The target is the transcription repressor NadR from Acidaminococcus, possibly a single domain of the protein. Its site combines helical surfaces bearing arginine and nonpolar side chains with loops that expose backbone groups and aromatic rings.

Target sequence: MINRERREKILEILQNSTEPISGLKLSRLLNVTRQIIVGDIAILRSGGHPIISSARGYLLQNIMGPKGCGRCIACKGKNLDSKELQDEMYAVVDNGGMISEMNLKSSIYGDIQIKMEIHSRRDAQQYLEQVRQTGFPFITVVTGGLHSLYVQTHNEEELRAIKKCLDELGLLDENCELE

Starting minibinder, 67 residues: SKEIEKIIKDFKKLFKKSKKTNPIVEMLIIRFLDNGYSKKEKKEVGFQVLDKISNPKLKRYIKKVLQ

The predicted pose of the binder on its target:
């Protein structure tokens, strides 16, 4: 098993588990040393996978059944700049939502999960200021603007209002169901 | 190939505003190197980005992959 395939298998095992899995168990499942597993975990973390280490083993953060318990809104960016991202975040928080995560699906880079805690316009402004200060580009450039927002709302009315606002801005992906 | 040219173009855009280590760009490089591209394709991209990476552990990892 080549190193890339082994790391893919580690991710699959962790994604399918609701409990921590020990390095020893991973080493046995994959027929490699524990040291190799530790190195693989380090590389996976550097690749942006939210793996938690504990005394009981490794666990992917926010592992829930199929994609978790939140509401997923498929979005598309057009300008891929800070103003557009601000308008998107405001559409969510102004209508009672909270953004917990942004997800990108790329055939080149795989599934990328960017954790957020955007409860308000102030949170959005602070996030965007951090992006500007570090000079980081907007990650959505690698998908041509396609991404998903993981949003928590109190009810269906808030979700519909968010989707309507995003649609009016031209930021809702046509594959997103309004219900 | 056209896909490799797109990847290089993506990284050039991502490096354009940064003069220091960019953890997001480093993450994308690792994801690319963990993909099923050929060694030649990985070298082509790797040589375009290697000098932009200041993280010594990541730099060593990339050099090892590119051997």
């Amino acid at each position: 098993m080549i190193n890339r395939e082994r790391r893919e298998k580690i991710l699959e095992i962790l994604q399918n588990s609701t409990e921590p899995i020990s390095g020893l168990k991973l080493s046995r499942l994959l027929n490699v040393t524990r040291q190799i597993i530790v190195g693989d975990i380090a590389i996976l973390r550097s690749g942006g996978h939210p793996i938690i280490s504990s005394a009981r083993g490794y666990l992917l953060q926010n592992i829930m059944g199929p994609k978790g318990c939140g509401r997923c809104i498929a979005c598309k960016g057009k300008n891929l700049d800070s103003k557009e991202l601000q308008d998107e975040m405001y559409a969510v928080v102004d209508n009672g939502g909270m953004i917990s995560e942004m997800n990108l699906k790329s055939s080149i880079y795989g599934d990328i999960q960017i954790k957020m805690e955007i409860h308000s316009r102030r949170d959005a402004q602070q996030y965007l200021e951090q992006v500007r200060q570090t000079g980081f580009p907007f990650i959505t450039v690698v998908t041509g603007g396609l991404h998903s927002l993981y949003v928590q709302t109190h009810n269906e009315e808030e979700l519909r209002a968010i989707k309507k606002c995003l649609d009016e801005l031209g930021l809702l992906d046509e594959n997103c169901e309004l219900e | 190939s056209k896909e490799i040219e797109k990847i290089i173009k993506d990284f050039k855009k991502l490096f354009k505003k940064s003069k220091k280590t960019n953890p997001i760009v480093e993450m994308l490089i690792i994801r690319f190197l963990d993909n099923g591209y050929s060694k030649k394709e990985k070298k082509e991209v790797g040589f375009q980005v290697l000098d932009k990476i200041s993280n010594p552990k990541l730099k060593r990892y990339i050099k090892k992959v590119l051997q």

All structures here are modelled, and their effects on binding are computed rather than measured.

In the starting design, binder helix 1 rests against target I108, Y109, P137 and V141. Helix 2 spans the site from target F136 and I139, past G47 and Y109, to R4 and R7. All substitutions are in the binder, and each trial builds on the best design so far.

Trial 1 changes I to L at position 7 in helix 1, with P to I at position 23 and F to L at position 32 in helix 2. I7 rests on target I108, F32 grazes target Y109, and P23 has no stable contact. Predicted binding is weaker. The variant cannot be placed reliably on the target, leaving the cause open.

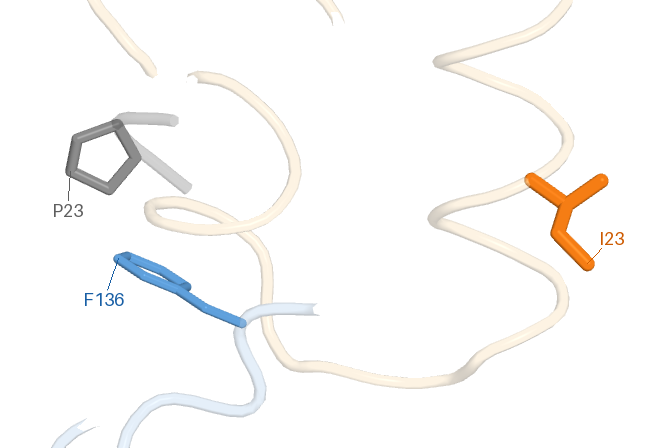
P to I at position 23 is overlaid on the earlier pose near target F136, with the old side chain gray, the new one orange and the target blue. Each close-up shows one of several predicted models, with close polar atoms joined by dashes; the discussion ignores those that don't recur across predictions.

Trial 2 substitutes R to Y at position 31 in helix 2, where arginine hydrogen-bonds to the backbone of target G47, Y109 and D111. Computed binding goes down. No dependable pose emerges, but tyrosine's hydroxyl probably cannot replace the spread of donors that arginine offers to backbone carbonyls.

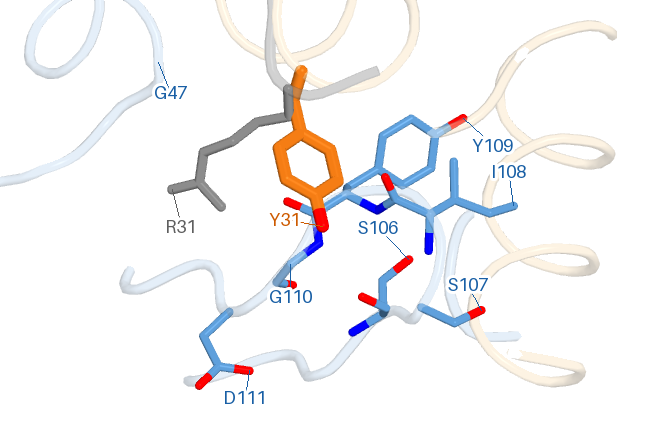
R to Y at position 31 is overlaid near target G47, Y109 and D111.

Trial 3 makes two helix 1 substitutions, E to N at position 3 and D to I at position 10. E3 brushes target I108, and D10 lightly touches target Y109, V141 and V142. The variant comes out behind in the prediction. Both negative charges are removed, but with its placement uncertain, contacts do not explain the result.

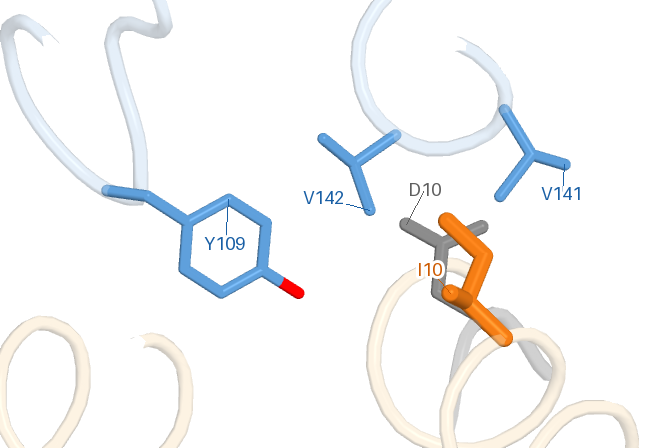
D to I at position 10 is overlaid near target Y109, V141 and V142.

Trial 4 changes R to M at position 31, whose arginine lies against target Y109 as well as bonding to the backbone. Predicted binding is weaker, and the pose is unresolved. Methionine is long and flexible but has no side-chain donor, suggesting that packing alone is insufficient here.

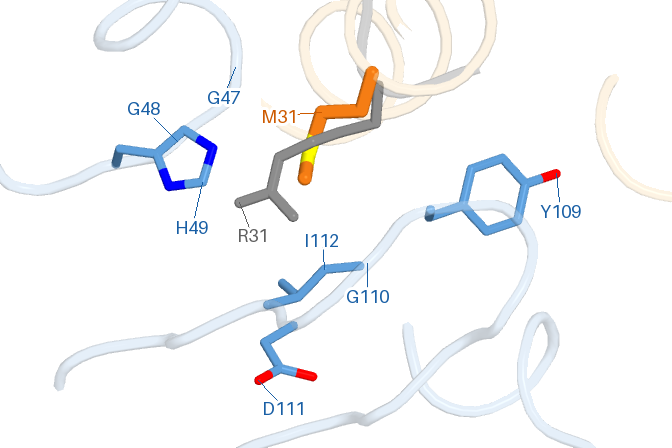
R to M at position 31 is overlaid near target G47, Y109 and D111.

Trial 5 combines R to Y at position 31, N to Y at position 35 and Y to F at position 37. Like R31, N35 in helix 2 bonds to the target backbone, in its case at I108, which binder loop residue Y37 grazes. Computed binding goes down, with no trustworthy pose. Losing R31 may suffice to explain this.

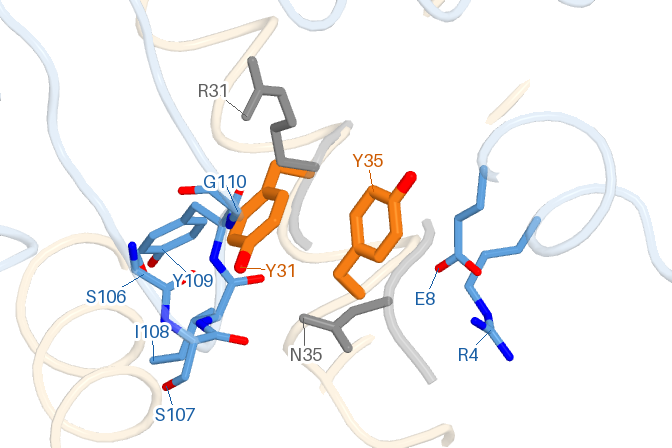
R to Y at position 31 and N to Y at position 35 are overlaid near target R4, I108 and Y109.

Trial 6 changes I to T at position 30 and Y to I at position 37. I30, in helix 2, covers target S46 and G47, while Y37 skims target I108. Predicted binding is much weaker. The pose is uncertain, but a smaller, polar threonine may cover that stretch of target helix poorly.

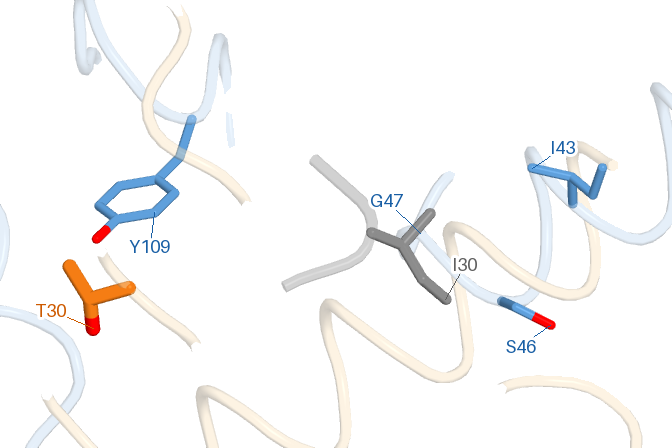
I to T at position 30 is overlaid near target I43, S46 and G47.

Trial 7 pairs E to V at position 3 with N to Y at position 22. E3 lightly touches target I108, and N22, in the loop before helix 2, meets target F136. The pair comes out behind in the prediction. Without a reliable pose, neither substitution can be singled out.

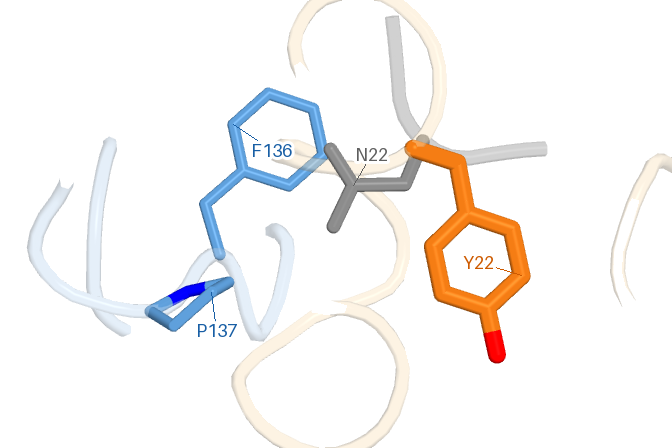
N to Y at position 22 is overlaid near target F136 and P137.

Trial 8 changes D to E at position 10, N to Y at position 22 and R to Y at position 31. The old residues respectively graze target Y109, rest on target F136 and bond to the target backbone. Computed binding goes down and the placement is unclear. Removing R31 is again a plausible cause.

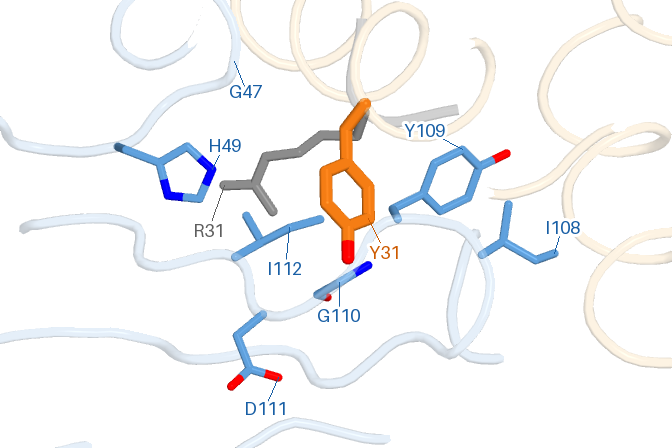
R to Y at position 31 is overlaid near target G47, H49 and Y109.

Trial 9 substitutes F to I at position 11 in helix 1 and I to M at position 24 in helix 2. F11 contacts target Y109, and I24 contacts target F136 and I139. Predicted binding is weaker, with no dependable pose. Both replacements are nonpolar, so shape may matter at one or both positions.

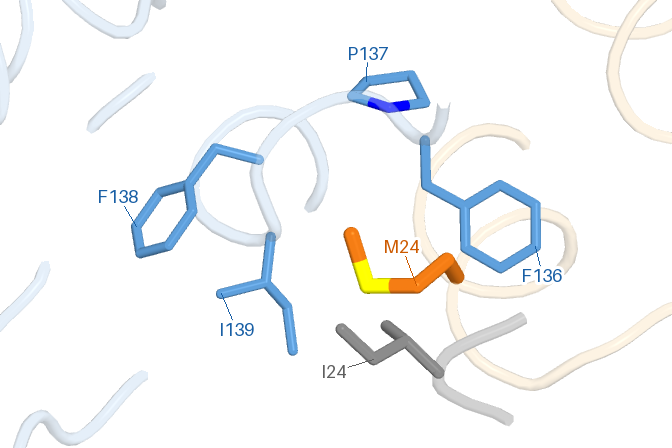
I to M at position 24 is shown with target F136 and I139.

Trial 10 changes I to V at position 7, against target I108, and L to Y at position 28, where helix 2 meets target Y109 and I139. The variant comes out behind in the prediction. Its pose is unresolved, though tyrosine may be too bulky or polar for the space leucine fills.

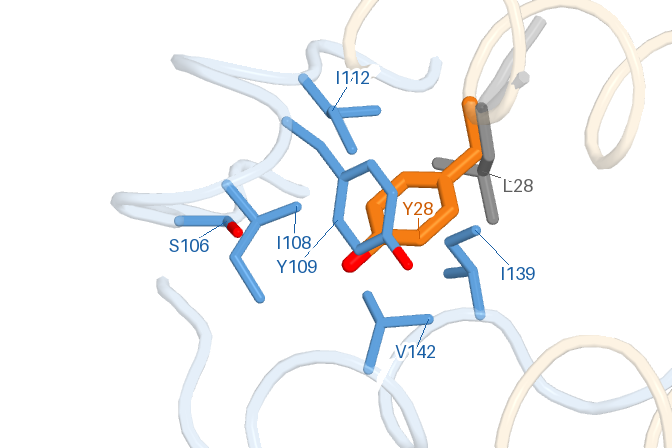
L to Y at position 28 is overlaid near target Y109, I112 and I139.

Trial 11 combines R to V at position 31 with D to K at position 34. One turn beyond the backbone bonds of R31, D34 forms a salt bridge with target R7 and a main-chain hydrogen bond with target R4. Computed binding goes down, without a reliable pose. Valine cannot replace arginine's bonds, and lysine may be repelled by the target arginines.

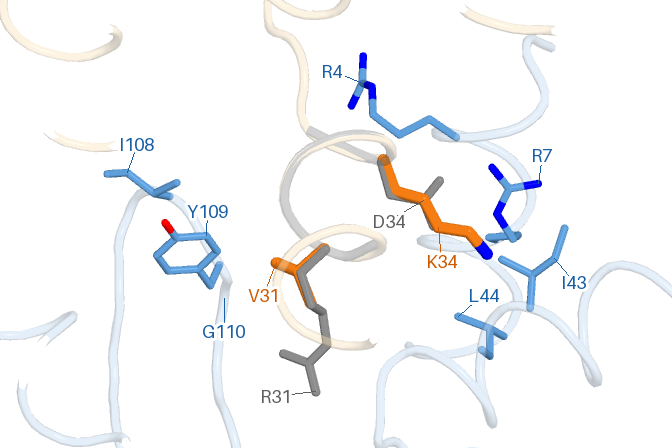
R to V at position 31 and D to K at position 34 are overlaid near target R4, R7 and Y109.

Trial 12 changes only Y to I at position 37, where tyrosine grazes target I108. Predicted binding is about the same, and the starting design is kept. I37 makes no lasting contact, while binder V25 gains one with target F136. This tolerance points to the threonine at position 30 as the likely problem in trial 6.

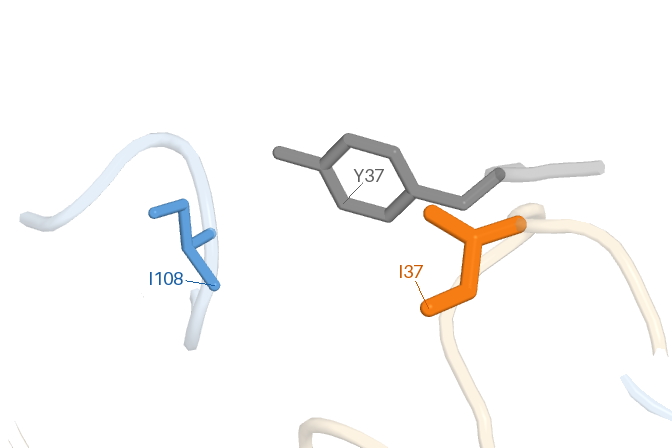
Y to I at position 37 is shown with target I108.

Trial 13 substitutes N to T at position 22 and N to K at position 35. N22 touches target F136, and N35 bonds to the backbone of target I108. Predicted binding is stronger, making this the best design so far. T22 retains the F136 contact, while K35 bonds to the backbone of target S107, perhaps helped by its longer reach. Binder D10 gains a hydrogen bond to target Y109, binder V25 meets target F136, and binder L14 moves from target P137 and V141 to V142. Either substitution could underlie the gain.

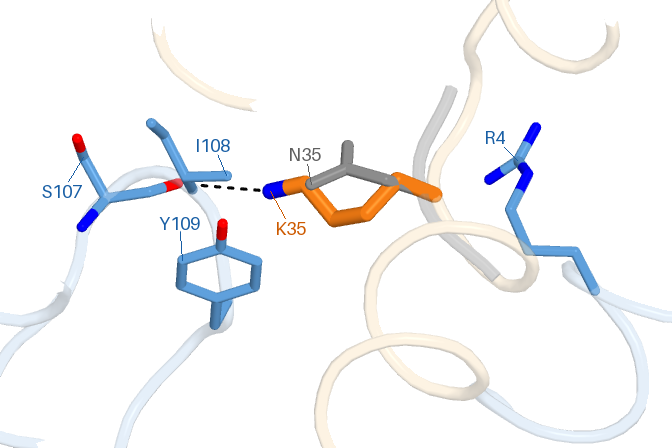
N to K at position 35 is shown with target R4, S107 and I108.

Trial 14 alters helix 1 with I to F at position 7, D to I at position 10 and K to L at position 13. I7 contacts target I108, D10 bonds to target Y109, and K13 brushes target V141. Computed binding goes down sharply, and no reliable pose is found. Phenylalanine may crowd the interface, and isoleucine cannot keep aspartate's hydrogen bond.

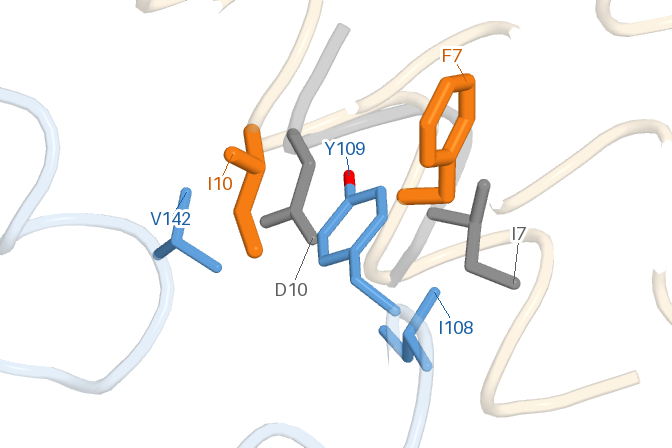
I to F at position 7 and D to I at position 10 are shown with target I108, Y109 and V142.

Trial 15 changes I to A at position 7, the helix 1 contact with target I108. The variant comes out far ahead in the prediction and is carried forward. A7 still touches I108. Binder E3 now bonds to target S107, binder K6 bonds to the backbone of target V142, and binder D10 lies against target Y109, although binder L14 leaves target V142. The small methyl group probably lets helix 1 settle closer. Leucine, valine and phenylalanine are all bulkier, but each was tried only alongside other substitutions.

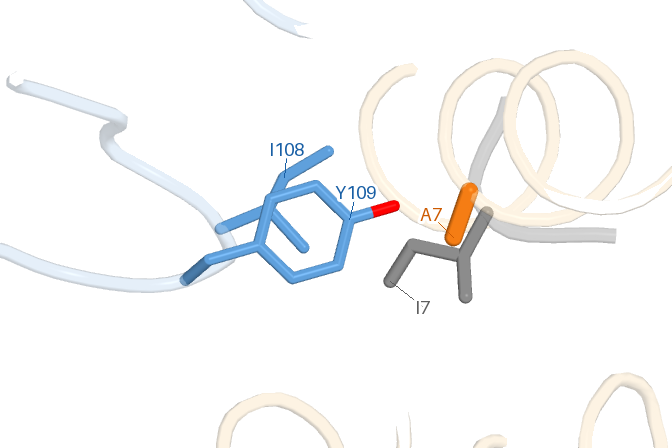
I to A at position 7 is shown with target I108 and Y109.

Trial 16 combines K to L at position 13, T to S at position 21 and D to E at position 34. K13 skims target P137 and V141, loop residue T21 has no stable contact, and D34 touches target R4 and pairs with R7. Predicted binding is stronger, and all three are kept. L13 only grazes target P137, and S21 has no regular partner. E34 keeps the salt bridge and adds packing against target R7, although binder K42 now sits near the like-charged target R4. Glutamate's extra length is a plausible cause, though not tested alone.

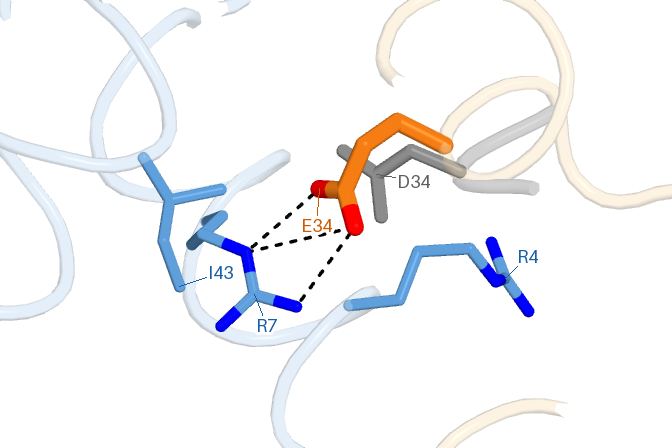
D to E at position 34 is shown with target R4, R7 and I43.

Trial 17 changes D to F at position 10, M to S at position 27 and E to D at position 34. D10 bonds to target Y109, M27 in helix 2 covers target G47, G48 and I112, and E34 pairs with target R7. Computed binding goes down steeply, so the previous design stays. F10 lies against target Y109, V141 and V142 without the hydrogen bond, while S27 and D34 make no lasting contact. Binder K6 loses target I108 and V142, and binder I24 loses target I139. New contacts from binder L14 and F15 around target F136 apparently cannot offset these combined losses.

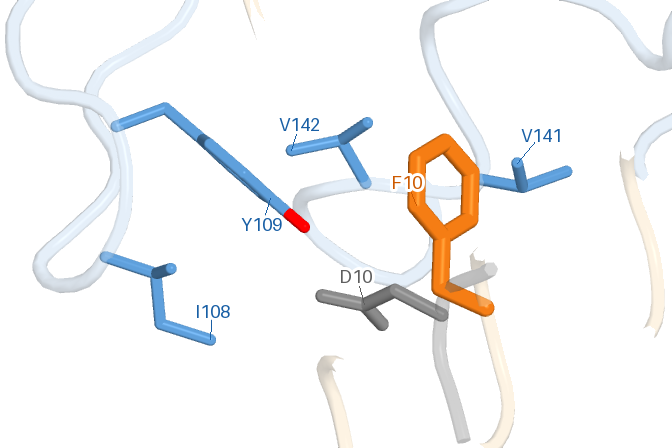
D to F at position 10 is shown with target Y109, V141 and V142.

The overall best design comes from trial 16 and carries A7, L13, S21, T22, E34 and K35. Its interface is modelled with confidence, and its predicted binding is much stronger than at the start.

Final sequence: SKEIEKAIKDFKLLFKKSKKSTPIVEMLIIRFLEKGYSKKEKKEVGFQVLDKISNPKLKRYIKKVLQ

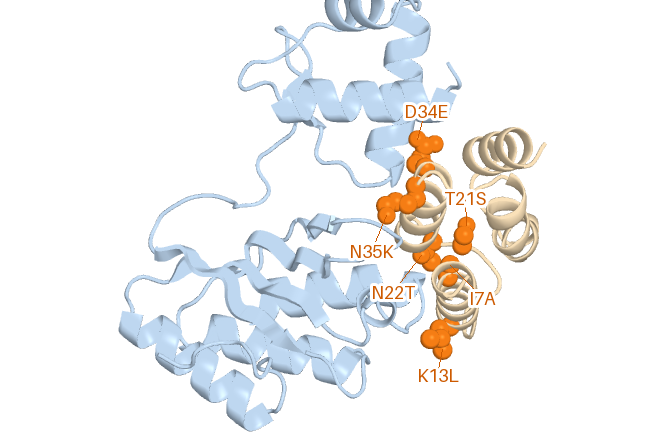
The final complex shows the target in pale blue, the binder in pale orange and the substituted side chains as orange spheres.

The predictions favor a binder anchored by arginine at position 31, bonding to the backbone of target G47, Y109 and D111. Around it, nonpolar binder residues F11, I24, M27, L28 and I30 cover target Y109, I139, I112 and the stretch from S46 to G48. Alanine at position 7, facing target I108, is the clearest single improvement, accompanied by hydrogen bonds from binder E3, K6 and D10. With less certainty, because they arrive in combinations, the predictions favor glutamate at position 34 for target R7 and lysine at position 35 for the backbone of target S107. Position 37 tolerates isoleucine. The predictions disfavor replacing R31 and, on the evidence of combined substitutions, bulky rings at positions 7 and 28, small polar residues at 27 and 30, nonpolar residues at 10 and a positive charge at 34.